The binder covered a surface of the DsrE family protein from Xanthomonadales bacterium formed by the edge of its C-terminal strand and the helices alongside. This 73-residue minibinder paired its second strand with that edge and laid its first helix against the neighbouring side chains.

Target: MKYSLIISPLSENSIAVQQCLQFATALFELNHEIVSVFFHGYAVKYAFESSPGWSKLSKKSVKLLACSTIADDYLSKKKKVAEGFQLAGLGQWLESIESSDKMIEFS

Starting binder: MRRVRRFTFEIPLDGGGGEDDTVTITVYEDEDSDSDEVRALLESLASKTRRARLRERPESGETPLAEIIADRD

All structures were computed, and every outcome was a judgement of a predicted interface rather than a measurement. Each round added mutations to the baseline, the best binder up to that point.

## Round 1: L13K, I25T, V27G

With L13K, I25T and V27G, predicted affinity fell far below the baseline's. Binder L13 had packed from a loop onto target I15, while I25 and V27 in the second strand had rested on target F106 and I104. The variant had no reliable pose. Each mutation reduced hydrophobic character at a nonpolar contact, a plausible cause, though their effects could not be separated.

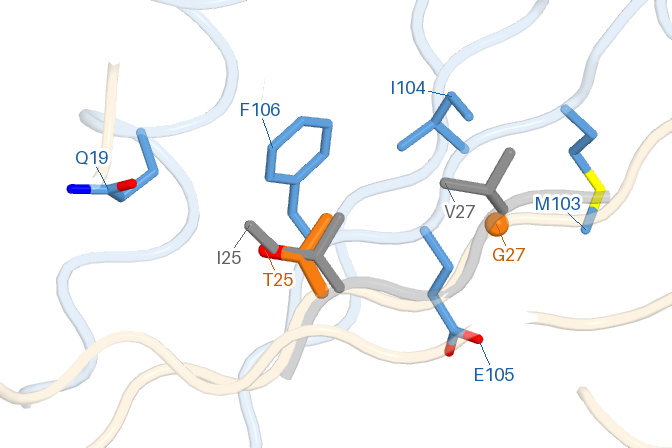
I25T and V27G near target I104 and F106, with old side chains in gray, new ones in orange and target residues in blue. In every panel, a dashed line is a polar contact in that particular model; the text follows the consensus of the predictions, so the two can differ.

## Round 2: E29K, L42F, I69H

Predicted binding by the E29K, L42F, I69H variant trailed the baseline by a wide margin, and no convincing complex emerged. Binder E29 had formed a salt bridge with target K102, which a lysine would be expected to repel. L42 in the first helix had packed on target F23, and I69 in the second on target L94 and I97. Extra bulk or polarity at those contacts may also have hurt.

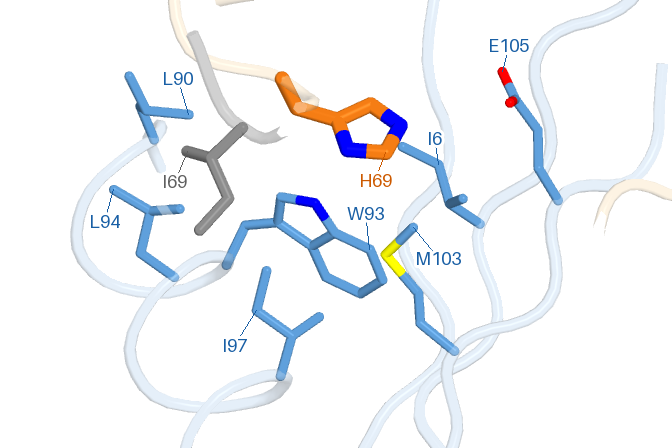
I69H near target L90, W93, L94 and I97.

## Round 3: I25N, Y28W

I25N with Y28W gave a weaker predicted binder. W28 kept the tyrosine's backbone pairing and packing with target M103. N25 still touched target F106 and added a hydrogen bond to the backbone of target E105, but binder T24 lost a hydrogen bond to target S107. An amide may have been a poorer partner than isoleucine for the phenyl ring, though the tryptophan could also have contributed.

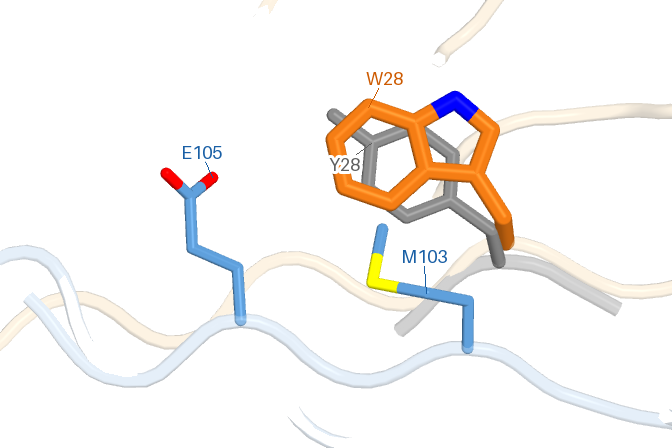
Y28W beside target M103 and E105.

## Round 4: I11E, E37K

The I11E, E37K variant was predicted to bind far more loosely, and could not be placed with confidence. Binder I11, in a loop, had only grazed target Q19. E37, in the first helix, had packed against target H32 and hydrogen-bonded to it. Lysine cannot accept a hydrogen bond as a carboxylate does, but the new charge at position 11 was also a suspect.

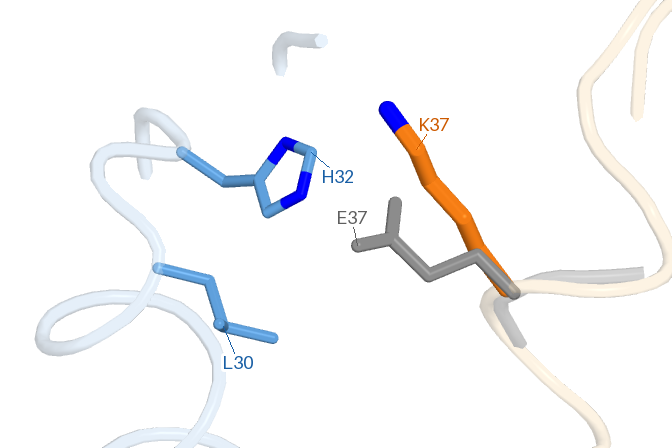
E37K near target L30 and H32.

## Round 5: V38I, L41N, I68G

Mutated by V38I, L41N and I68G, the binder was expected to bind much less strongly, and no dependable pose was found. Binder V38 had packed on target Y3 and K102, L41 on target F23 and L30, and I68 had brushed target M103. Asparagine put a polar group on a greasy patch, and glycine may have loosened the second helix. The conservative V38I could not be judged in that company.

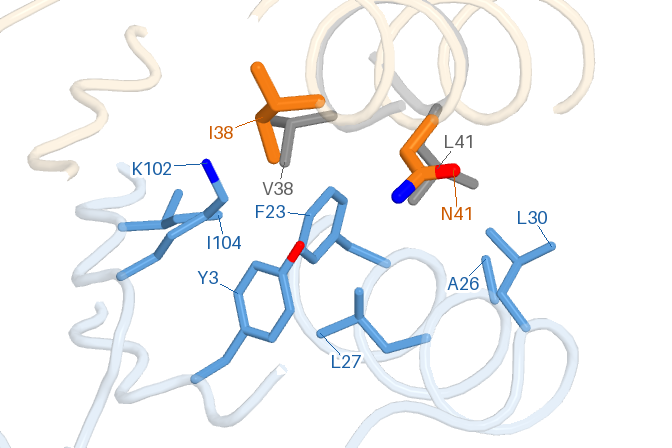
V38I and L41N among target Y3, F23, L30 and I104.

## Round 6: R2V, S33D

With R2V and S33D, predicted affinity roughly matched the baseline's, and neither was kept. Binder R2, in the first strand, had hydrogen-bonded to the target backbone at I97, S100 and D101, whereas valine made no lasting contact. In a loop, D33 turned serine's glancing contact with target K102 into a salt bridge. Either gain and loss cancelled, or neither mattered much.

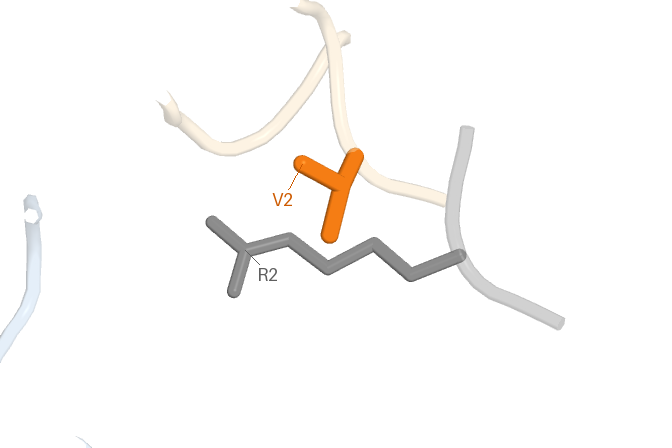
R2V, with the old binder laid onto the new pose and no target residue close enough to draw.

## Round 7: Y28E, E29K, L41W

Modelled binding by the Y28E, E29K, L41W variant fell far short of the baseline, with no credible pose. Glutamate replaced the binder ring that had lain on target M103, lysine again replaced the partner of target K102, and tryptophan may have crowded target F23 and L30. E29K had now featured in two large setbacks, though never alone.

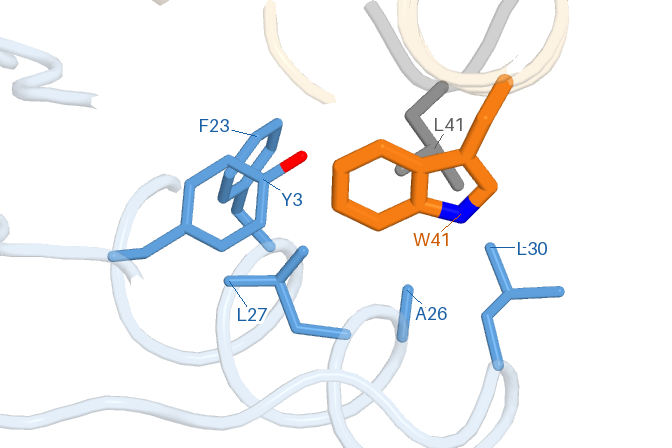
L41W near target F23, A26, L27 and L30.

## Round 8: Y28F, S35W, V38G

Y28F, S35W and V38G made a weaker predicted binder. F28 preserved the contacts with target M103. G38 lost valine's packing on target Y3 and K102, while W35, replacing a peripheral loop serine, hydrogen-bonded to Y3 and packed on target Y3, F23, K102 and I104. Apparently this did not make up for putting glycine in the helix, although binder R2 and T24 also lost hydrogen bonds.

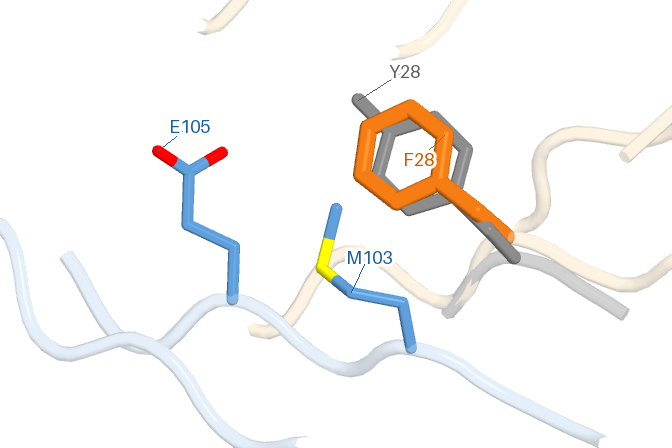
Y28F beside target M103 and E105.

## Round 9: D21G, E29Q

The D21G, E29Q variant was predicted to bind more tightly and became the baseline. Q29 kept its packing on target K102 and exchanged the salt bridge for a hydrogen bond, so a negative charge was not required there. Binder loop position 21 made no persistent contact before or after, though glycine may have eased the turn into the strand. Binder R50 and I68 gained packing on target I15 and M103, respectively. Neither mutation could take sole credit.

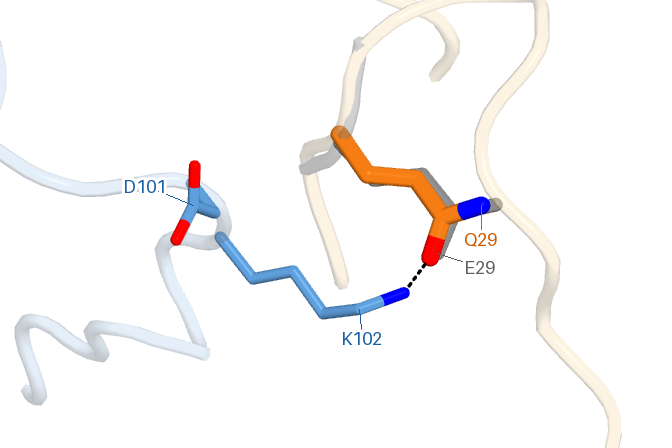
E29Q near target D101 and K102.

## Round 10: T26K, R50N, I69V

Carrying T26K, R50N and I69V, the binder was expected to bind about as strongly, so the baseline stood. K26 retained the pairing with target E105, which ran through the backbone. Binder loop position 50 traded packing on target I15 for a hydrogen bond to target Q19. V69 still packed on target L90 and L94 and also touched I97, suggesting that a smaller aliphatic group sufficed.

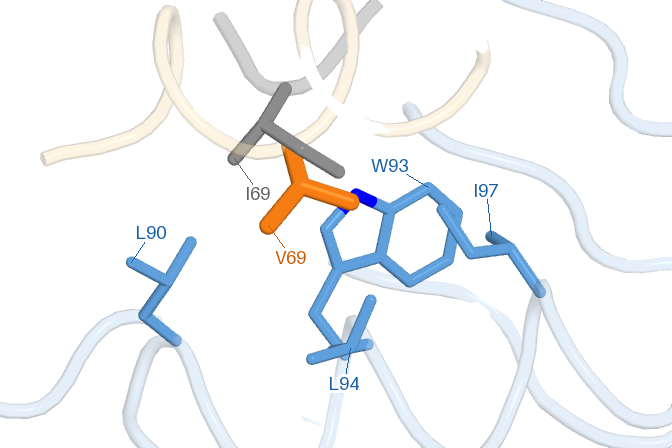
I69V against target L90, W93, L94 and I97.

## Round 11: I25V, V27L, R50K

With I25V, V27L and R50K, predicted affinity stayed level, and the baseline was retained. V25 still packed on target F106, and L27 kept target I104 while reaching K102. K50 let go of target I15, which binder L13 picked up. Set against rounds 1 and 3, this suggested that the strand tolerated changes in size provided these side chains stayed hydrophobic.

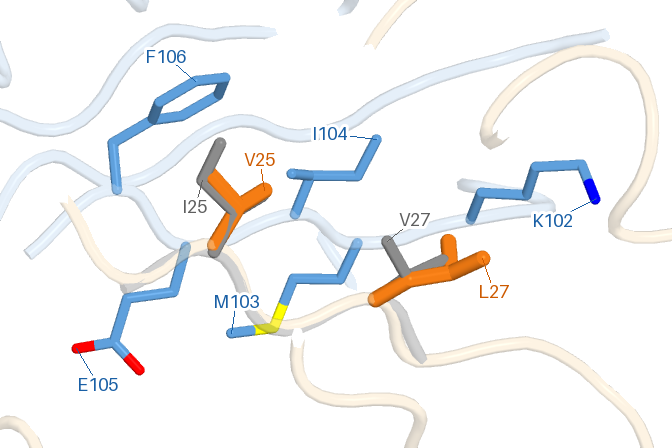
I25V and V27L along target K102, I104 and F106.

## Round 12: D34E, E37K, L42V

Predicted binding by the D34E, E37K, L42V variant lagged far behind the baseline. In the binder's loop, E34 kept the backbone hydrogen bond to target K102. K37, however, lost the hydrogen bond and packing with target H32, and the shorter V42 hardly reached target F23. The first helix thus seemed to lose its hold at both positions, and E37K again accompanied a large drop without being isolated.

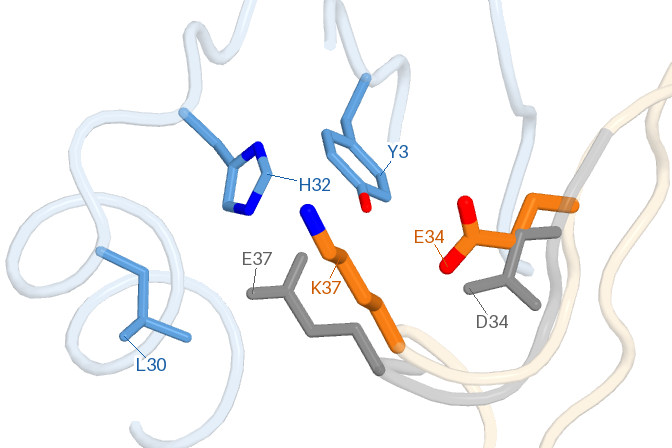
E37K and D34E near target Y3, L30 and H32.

## Round 13: T26S, V27N, L45D

T26S, V27N and L45D yielded a much weaker predicted binder with no trustworthy pose. Binder T26 had paired with the backbone of target E105, as serine could in principle. V27 had packed on target I104 and L45, in the first helix, on target Q19. Burying an amide and a carboxylate in their place was probably costly.

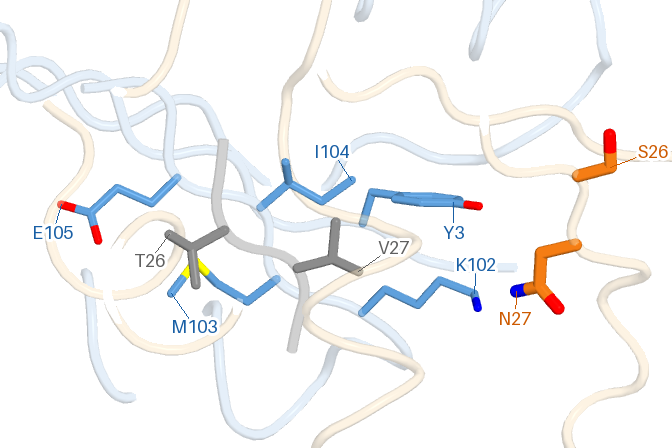
T26S and V27N near target M103, I104 and E105, with the variant laid onto the earlier design's pose.

## Round 14: T26E, S33E, V38I

The T26E, S33E, V38I variant was modelled as tighter and became the baseline. Binder I38 kept target Y3 and K102 and extended to F23 and I104, although binder V27 lost I104. E26 held the backbone pairing despite sitting near the like charge of target E105, and E33 only skimmed target M1 and K102. Binder M1 gained packing on target I97 and K102 as R2 lost hydrogen bonds. Better filling by isoleucine was the likeliest explanation, which would put round 5's drop down to its companions.

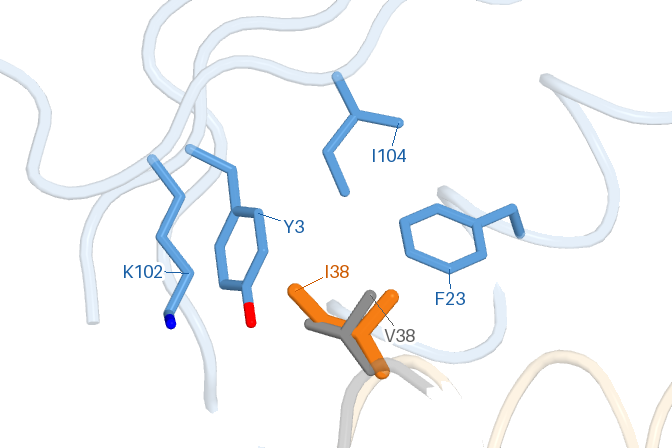
V38I among target Y3, F23, K102 and I104.

## Round 15: V23A, A46V

Given V23A and A46V, the binder was expected to bind less strongly. Binder V23, in the second strand, had packed on target I15, A16, Q19 and F106, and alanine kept only I15. Nearby, binder D20 lost its contacts with target S11, N13 and I15. Helix position 46 made no regular contact either way, so the smaller side chain at 23 was the more probable cause.

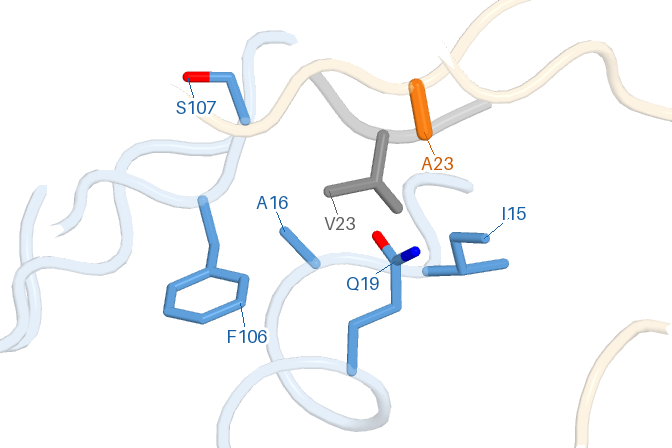
V23A near target I15, A16, Q19 and F106.

## Round 16: T22I, E31P, L41I

With T22I, E31P and L41I, predicted affinity rose, and all were kept. Binder position 22 still only grazed target S107, and loop position 31 stayed clear of the target. I41 retained target F23 and L30 but gave up A26 and L27, while binder E37 gained packing on target H32. These contacts did not readily explain the gain; isoleucine may have favored the strand and proline stiffened the loop.

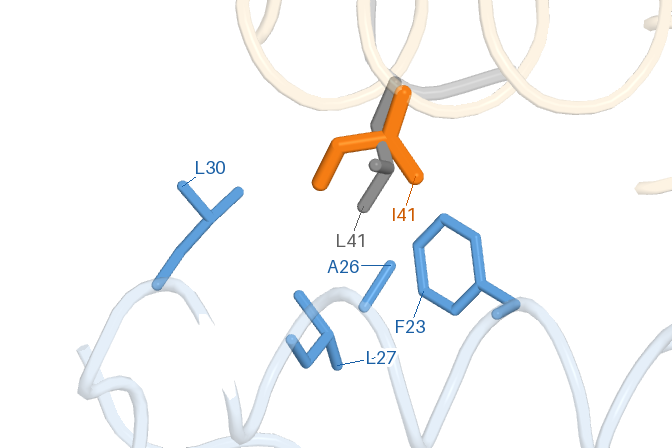
L41I near target F23, A26, L27 and L30.

## What the target wanted

The round 16 design was the best overall, with a confidently modelled interface and predicted binding far above the start. It carried D21G, T22I, T26E, E29Q, E31P, S33E, V38I and L41I.

Final binder: MRRVRRFTFEIPLDGGGGEDGIVTIEVYQDPDEDSDEIRAILESLASKTRRARLRERPESGETPLAEIIADRD

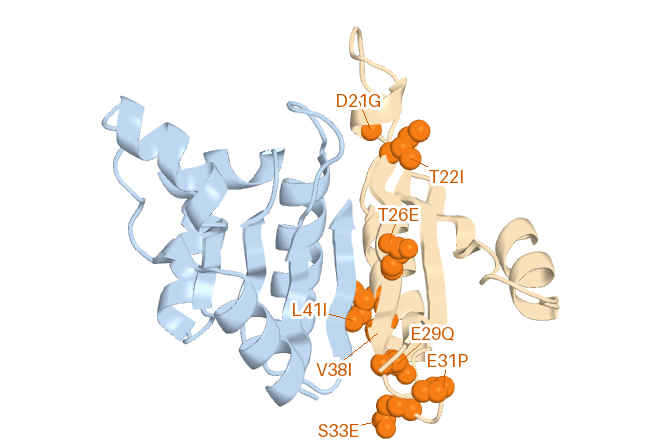
The final complex, with the target in pale blue, the binder in pale orange and side chains changed from the start as orange spheres.

The predictions favored a binder strand whose positions 24, 26 and 28 paired through the backbone with target S107, E105 and M103. Position 26 accepted either charge, while 28 stayed aromatic in every variant that held a pose. Aliphatic side chains suited positions 23, 25 and 27, with valine at 23 reaching target I15, A16, Q19 and F106.

On the binder's first helix, they favored isoleucine at 38 and 41 and leucine at 42 and 45, gathered around target F23 and extending to Y3, L30 and I104. At the rim, glutamine at 29 suited target K102 and glutamate at 37 suited target H32.

Although mutations were only tested in groups, the predictions argued against lysine at binder positions 29 or 37, polar groups at 25, 27, 41 or 45, tryptophan at 41, and trimming 23, 27, 38 or 42 to smaller side chains.